User: How can an antibody grip a site where exposed strands mix hydrophobic and charged side chains beside a strongly acidic loop? The target is a Streptomyces DUF1876 domain-containing protein, and the binder is an Fv.

Target: MGMQMKTTDDPLLVEIHDESGLIGSLFYVSRDEDDPDDTDEGWTAELRGFAYGVSRSTDYHPTATEAFAAARSLYDELLAVRRTAERFHRDQPIRTISTPMGGQPR

Starting Fv: VH: QVQLVQSGAEVKKPGSSVKVSCKASGYSNKPYLISWVRQAPGQGLEWIGGISVGIDDINYNAKFQGRVTITVDKSTTTAYMELSSLRSEDTAVYFCARSELRGRYYNKNVWGQGTTVTVSS VL: DIQMTQSPSSLSASVGDRVTITCKASQSIYSELAWYQQKPGKAPKFLIYAASSLKSGVPDRFSGSGSGTDFTLTISSLQPEDFATYFCQQQNSVPFTFGQGTKLEIK

Modelled complex:
């Protein structure tokens, strides 16, 4: 299955795990009231990058449930990219992904 | 509005280490990356490494792997970069930068004022 | 590592001129490219993200275009404050490499 939420002592912060351990966070962002141009507010998720070594995030959502659903879609996208890269590297061994997803390569 | 203030200039001998600090004033829990970037005199910008602070995901430029350590003290909102086994070619201005992540793009960033590190024999 | 090649490395121009600076990536970075302005003795200033999105507060005489490997920064009518060095940076994969820079000087 993959992604699971784990609550923390902070009600505005939820850890995101898979079989490899901690892979991201789901958390609430408050608008900076001192910056009238800041419109960023709501729940968002940040996942570590599997294929490129760089994290990705979702947009902001009114609820944690919506942000987690977006995080699932992002996770599935990242897994699809990883599977494609591993197949390409197997046929043309150019580069190895630095952190396996806990499964065996094909 | 987040501002970054870095520690002062350093003069070092070859073979020693330097640790540069980068303190954020203001606060935000948005997804963000703290990057370290250096600029040798009269040269371009070179990315050293960075940390995605919310998830503690650290990435280094392979050129510096083994010599650089990036850390963050979340209680003081201060990031650190330590570079060891210094050489004369490490003489540069070292910048920290905080970049906010939204989706796949860093749509905002701020830079510290820079820290001059001079390595001379 | 993804190499970023800027051209030209320097150019001279007059106030009011239209200026174009190019940046080429050694492999596709999609639209994950930023542009920065740097004045002597200062930290770089963020201008453009996602190849073409202007940061809030950046004058609209600045524009970015491109995707894949070929990118362009355009200043439609130079102002005195625009004389600086410009850098592109790819933000697709670590290390987030910069171009070599383009020094824009007053003629």
């Amino acid at each position: 299955m993959g992604m699971q939420m784990k609550t923390t002592d902070d009600p505005l912060l939820v850890e995101i795990h898979d079989e490899s351990g901690l892979i991201g966070s789901l958390f609430y962002v408050s608008r900076d009231e001192d910056d009238p141009d800041d419109t960023d507010e709501g729940w968002t998720a940040e996942l570590r990058g599997f294929a490129y070594g760089v994290s990705r995030s979702t947009d902001y959502h009114p609820t944690a449930t919506e942000a987690f659903a977006a995080a699932r879609s992002l996770y599935d996208e990242l897994l699809a990219v990883r599977r494609t890269a591993e197949r390409f590297h197997r046929d043309q061994p150019i580069r190895t992904i630095s952190t396996p997803m806990g499964g065996q390569p094909r | 509005q987040v501002q970054l203030v870095q520690s002062g200039a350093e003069v070092k001998k070859p073979g020693s280490s330097v640790k540069v600090s980068c303190k954020a004033s203001g606060y935000s829990n948005k997804p963000y990356l703290i990057s370290w970037v250096r600029q040798a005199p009269g040269q371009g910008l070179e990315w050293i490494g960075g940390i995605s602070v919310g998830i503690d995901d650290i990435n280094y430029n392979a050129k510096f792997q083994g010599r650089v350590t990036i850390t963050v003290d979340k209680s003081t909102t201060t990031a650190y970069m330590e570079l060891s086994s210094l050489r004369s070619e490490d003489t540069a201005v070292y910048f920290c930068a905080r970049s906010e992540l939204r989706g796949r793009y860093y749509n905002k960033n701020v830079w510290g004022q820079g820290t001059t590190v001079t390595v001379s024999s | 590592d993804i190499q970023m090649t800027q051209s030209p490395s320097s150019l001279s121009a007059s106030v009011g001129d239209r200026v174009t600076i190019t940046c080429k990536a050694s492999q596709s970075i999609y639209s994950e490219l930023a542009w920065y302005q740097q004045k002597p003795g200062k930290a770089p200033k963020f201008l453009i993200y996602a190849a073409s999105s202007l940061k809030s507060g950046v004058p609209d005489r600045f524009s970015g275009s491109g995707s894949g490997t070929d990118f362009t920064l355009t200043i439609s009518s130079l102002q005195p404050e625009d004389f600086a060095t410009y850098f592109c940076q790819q933000q697709n994969s670590v290390p987030f490499t910069f171009g070599q820079g383009t020094k824009l000087e007053i003629k």

Advisor: It has to cover the nonpolar patches while matching the charges. All structures and binding effects here are computed predictions, not experimental findings. Binder residues are marked HC or LC for heavy or light chain, unmarked residues are the target's, and numbering is sequential along each chain.

Initially, HC K30 pairs with D38 and D40, and HC R102 with D40 and D59. HC P31, HC I55 and HC L101 lie against the strands around E46.

User: Does the mutant with HC D57F and LC N92F gain or lose affinity?

Advisor: It gains predicted affinity and becomes the incumbent. HC F57 keeps the aspartate's contact with R48 and adds V54. LC F92 rests on Y52 and V81 and hydrogen-bonds to R56 through its backbone, where asparagine only grazed the target. The pose shifts, drawing other HC residues onto V54. Hydrophobic burial probably helps, though neither mutation can be credited alone.

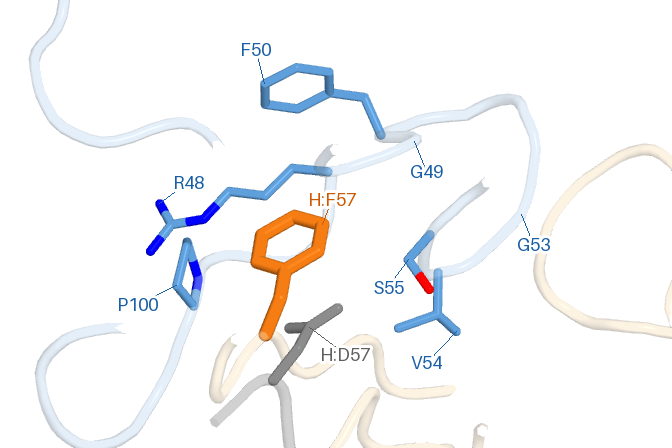
HC D57F near R48 and V54, with the old side chain gray, the new one orange and target residues blue. These views use one predicted model apiece and draw its polar contacts as dashes; only those that persist from model to model count as bonds in the text.

User: How would HC G54N with LC E32D fare?

Advisor: Likely better, so both carry forward. HC G54 hardly reached the target, whereas HC N54 meets F27 and makes a backbone hydrogen bond to S25. The shorter LC D32 gives up Y52 and a salt bridge with R56, so the new HC contacts may outweigh that loss.

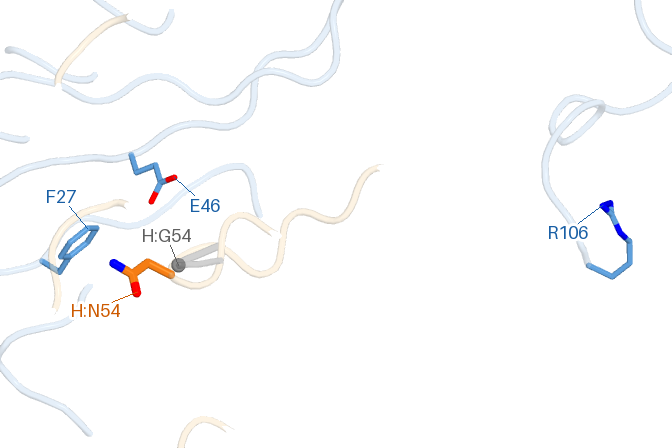
HC G54N near F27 and E46.

User: Gain, loss or no change from HC P31E with HC G103Y?

Advisor: A large predicted loss. HC P31 fitted against F27, T44, E46 and S57. Glutamate adds hydrogen bonds but puts its charge beside E46, a plausible penalty. HC Y103 retains glycine's backbone bonds to S57, although its bulk may also cost something.

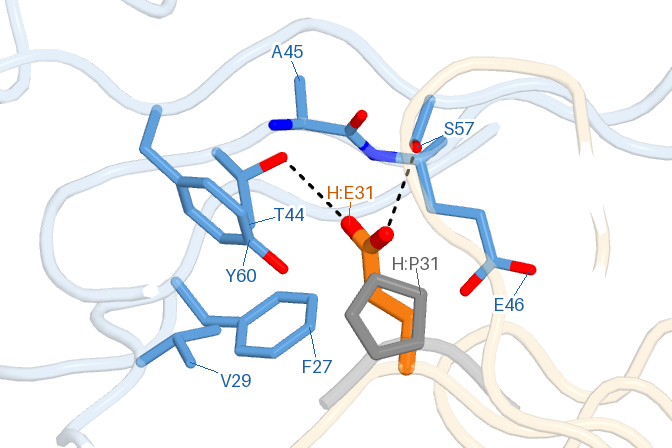
HC P31E near F27, T44 and E46.

User: Is HC L101Y with HC G103E tolerated?

Advisor: No, modelled affinity falls sharply. HC Y101 loses leucine's contact with S55. HC E103 forfeits the backbone bonds to S57 and lies against D59, apparently trading strand pairing for repulsion.

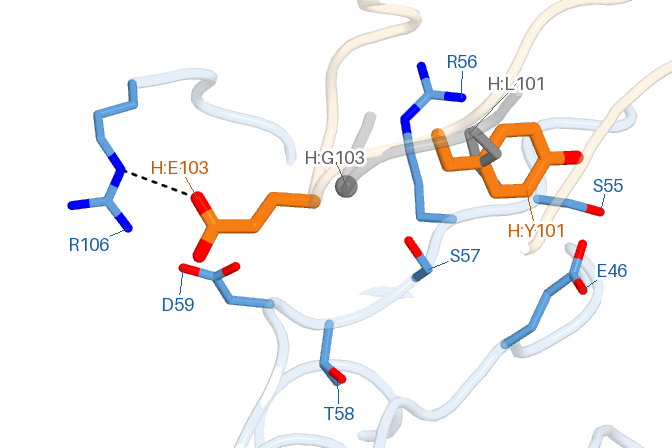
HC L101Y and HC G103E near E46, S57 and D59.

User: Does affinity rise or fall with HC I55D and HC G103E?

Advisor: It is predicted to fall steeply. HC I55 covered G24, S25, E46 and R48, while aspartate bonds to S55 and sits near E46. HC E103 again leaves S57 for D59. Both mutations bring acids together, which probably hurts.

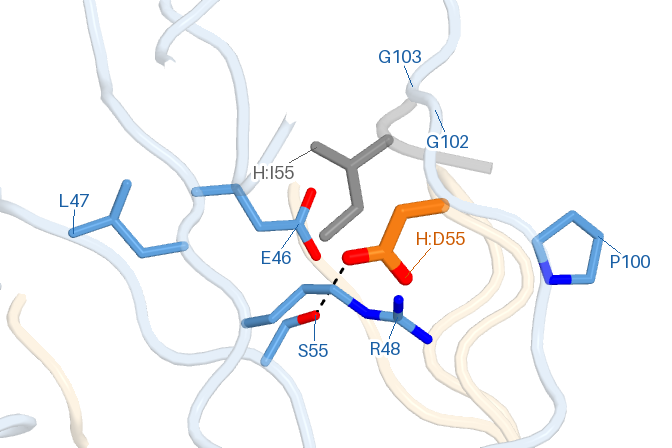
HC I55D near E46, R48 and S55.

User: Were the binder to carry HC I58P, how would it fare?

Advisor: Likely worse than the incumbent. Neither residue holds a lasting target contact, so contacts don't explain it. The pose moves, perhaps because proline constrains CDR-H2.

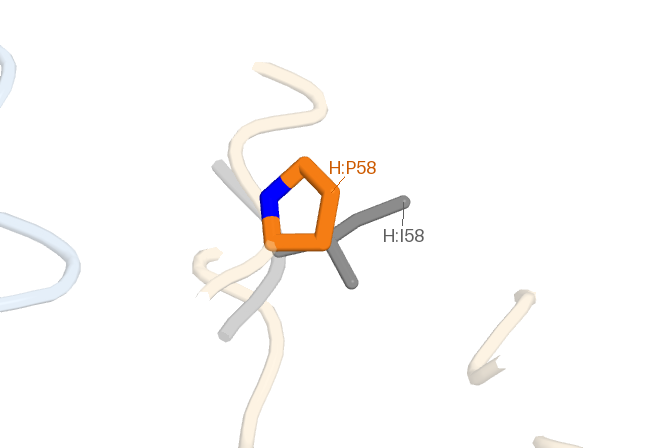
HC I58P, with no target residue near enough to draw.

User: Gain or loss from HC P31F with LC S93Y?

Advisor: A large computed loss. HC F31 keeps proline's partners and adds A45, and LC Y93 touches Y52 as serine did. However, the binder shifts and HC K30 loses its salt bridge with D40. The larger rings may not fit the incumbent's pose.

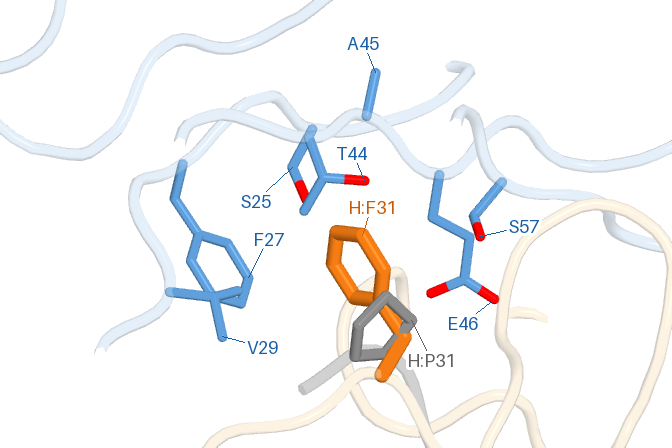
HC P31F near F27, T44, A45 and E46.

User: Is LC S53K tolerated?

Advisor: Yes, with predicted affinity about unchanged. Neither serine nor lysine steadily engages the target from this CDR-L2 position, and the incumbent stays.

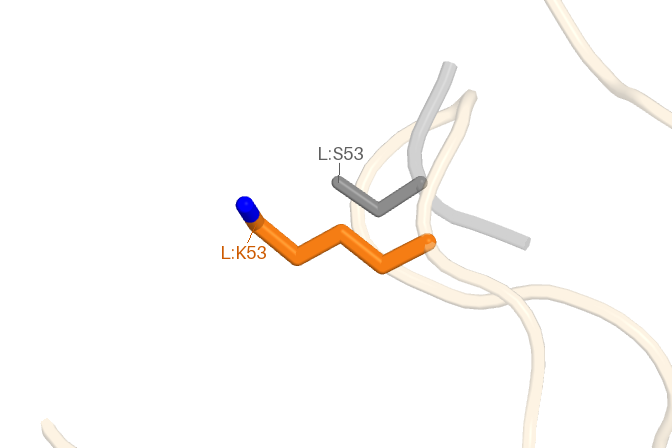
LC S53K, with no target residue near enough to draw.

User: Does HC R102Y gain or lose affinity?

Advisor: It loses predicted affinity. Tyrosine lies against D59 and Y60 but cannot replace arginine's salt bridges to D40 and D59. This CDR-H3 position seems to need positive charge as well as packing.

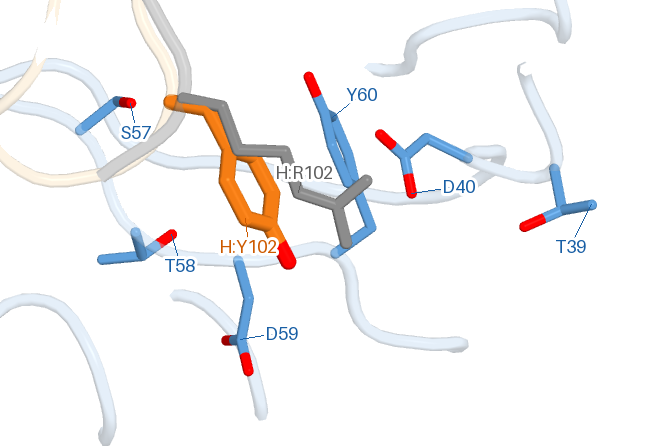
HC R102Y near D40, D59 and Y60.

User: How would HC I55W with HC R102G fare?

Advisor: Likely far worse. HC W55 reaches L22 and hydrogen-bonds to E46 but surrenders isoleucine's hold on R48. HC G102 loses the salt bridges, and new hydrogen bonds elsewhere in the shifted pose apparently cannot compensate.

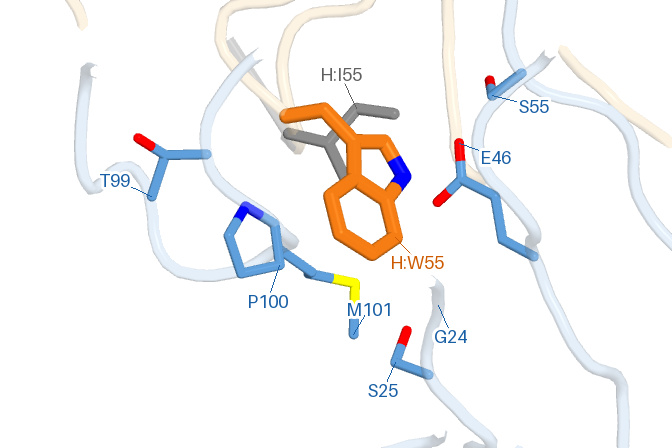
HC I55W near G24, S25 and E46, with the old binder laid onto the new pose.

User: Gain, loss or no change from HC R104G with HC Y106W?

Advisor: A large predicted loss. HC G104 exchanges arginine's packing against R56 for a backbone bond to S57. HC W106 presses on E46, whereas tyrosine only brushed V54 and S55. HC K30 separates from D40 and HC P31 from E46, suggesting that the disturbance spreads to CDR-H1.

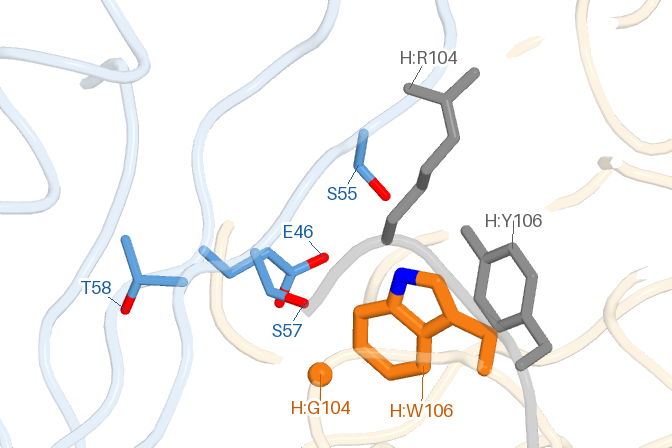
HC R104G and HC Y106W near E46 and S57, with the old binder laid onto the new pose.

User: Is HC D56L with HC Y106T tolerated?

Advisor: No, expected affinity drops greatly. The old residues only skimmed the target, and the new ones make no stable contact. Yet HC L101 loses its packing against E46, R56 and S57, so one or both may support the loops indirectly.

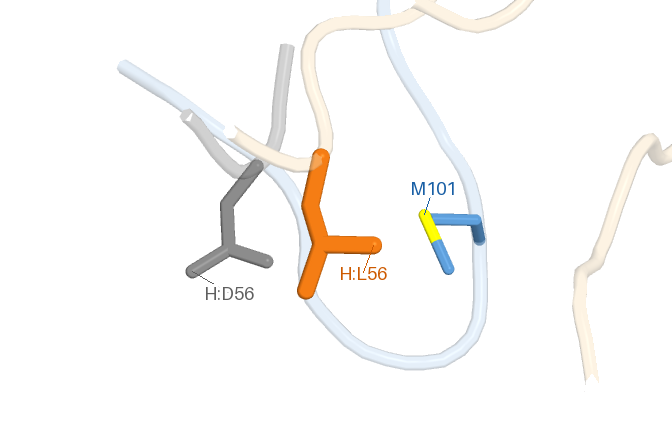
HC D56L near target M101.

User: Does affinity rise or fall with HC R102L and HC R104K?

Advisor: It falls sharply in the prediction. HC K104 still lies against R56, but HC L102 cannot pair with D40 or D59, the likelier source of harm.

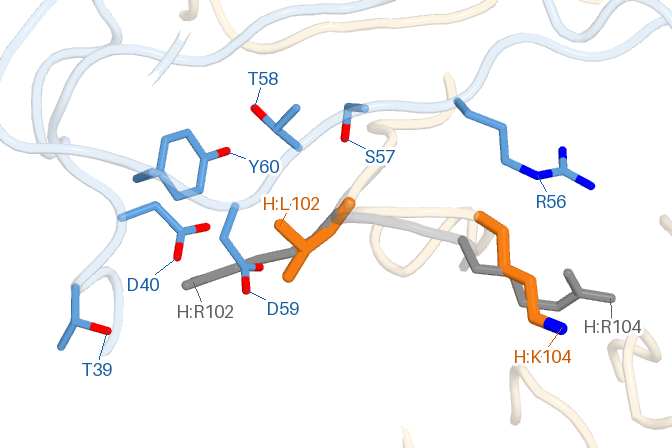
HC R102L and HC R104K near D40, R56 and D59.

User: How would HC R102S with HC R104K fare?

Advisor: Likely far worse. Serine is polar but short and uncharged, and the same salt bridges vanish. HC K104 also scarcely reaches R56 here.

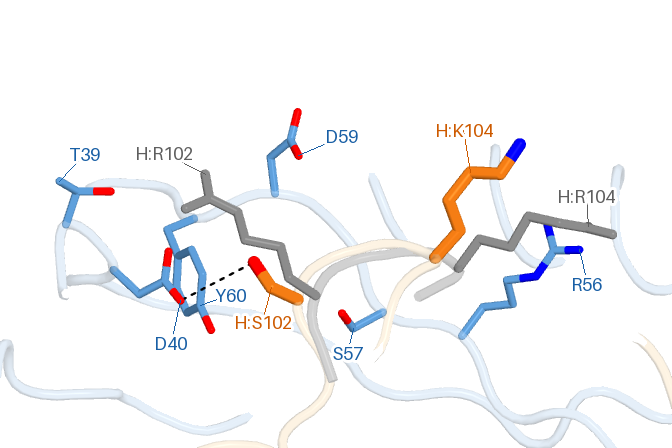
HC R102S and HC R104K near D40, R56 and D59.

User: Gain or loss from HC R104K with HC Y106F?

Advisor: A predicted loss. HC K104 trades packing against R56 for a backbone bond to it, contact with L74 and a salt bridge with E77. HC F106 stays peripheral, as tyrosine was. HC L101 slips off E46, which may outweigh the new pairing.

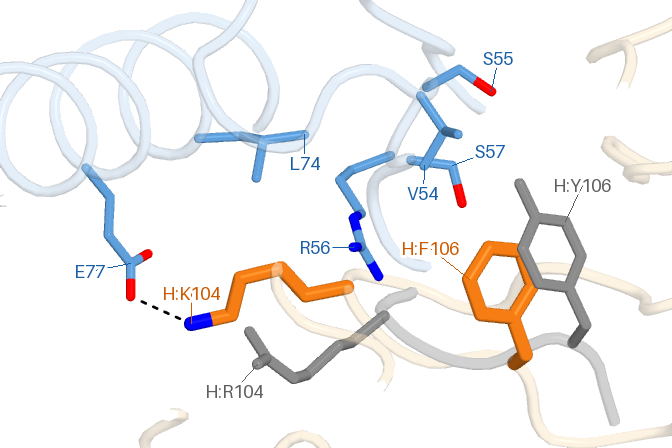
HC R104K and HC Y106F near R56, L74 and E77.

User: Is HC N54M tolerated?

Advisor: Yes, and predicted affinity even improves, making this mutant the incumbent. Like asparagine, methionine touches F27 and bonds to S25 through its backbone, though the pose shifts. The unchanged partners don't explain the gain, but a flexible nonpolar chain may suit the aromatic ring better.

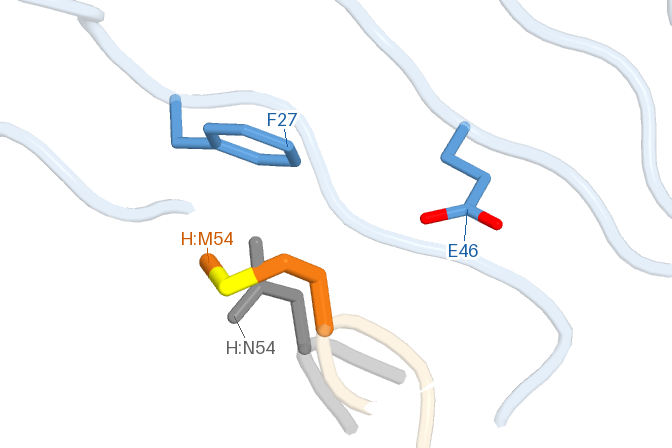
HC N54M near F27 and E46.

User: Does HC L101K gain or lose affinity?

Advisor: It loses modelled affinity and is not kept. Leucine nestled against E46, S55, R56 and S57, while lysine only grazes E46, S55 and Y60 and forms no salt bridge. Close packing seems to matter more here than opposite charge.

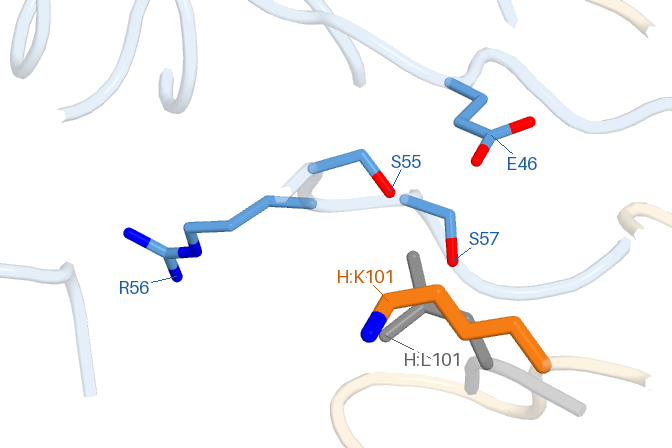
HC L101K near E46, S55, R56 and S57.

User: Which design is best overall?

Advisor: The one carrying HC G54M, HC D57F, LC E32D and LC N92F. It is predicted to bind far better than the start, with a confidently modelled interface.

Final Fv: VH: QVQLVQSGAEVKKPGSSVKVSCKASGYSNKPYLISWVRQAPGQGLEWIGGISVMIDFINYNAKFQGRVTITVDKSTTTAYMELSSLRSEDTAVYFCARSELRGRYYNKNVWGQGTTVTVSS VL: DIQMTQSPSSLSASVGDRVTITCKASQSIYSDLAWYQQKPGKAPKFLIYAASSLKSGVPDRFSGSGSGTDFTLTISSLQPEDFATYFCQQQFSVPFTFGQGTKLEIK

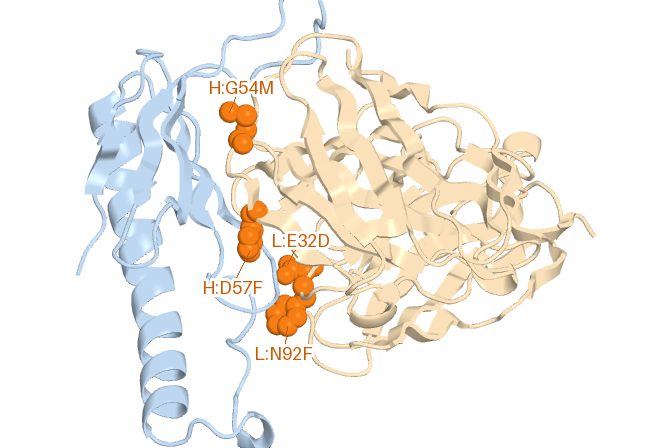
The final complex, with the target pale blue, the binder pale orange and side chains that differ from the start as orange spheres.

User: What does this target want from a binder?

Advisor: The predictions favor hydrophobic cover, with HC M54 on F27, HC F57 on R48 and V54, and LC F92 on Y52, although the phenylalanines are only assessed together. Along the strands they favor compact HC P31, aliphatic HC I55 and HC L101, and HC G103 pairing with the backbone of S57. The acidic loops call for positive charge, most clearly at HC R102 and probably at HC K30.

They disfavor acids beside E46 or D59, uncharged replacements for HC R102, lysine at HC 101 and proline at HC 58. HC R104 and HC Y106 also seem best retained, though that evidence comes only from paired mutations.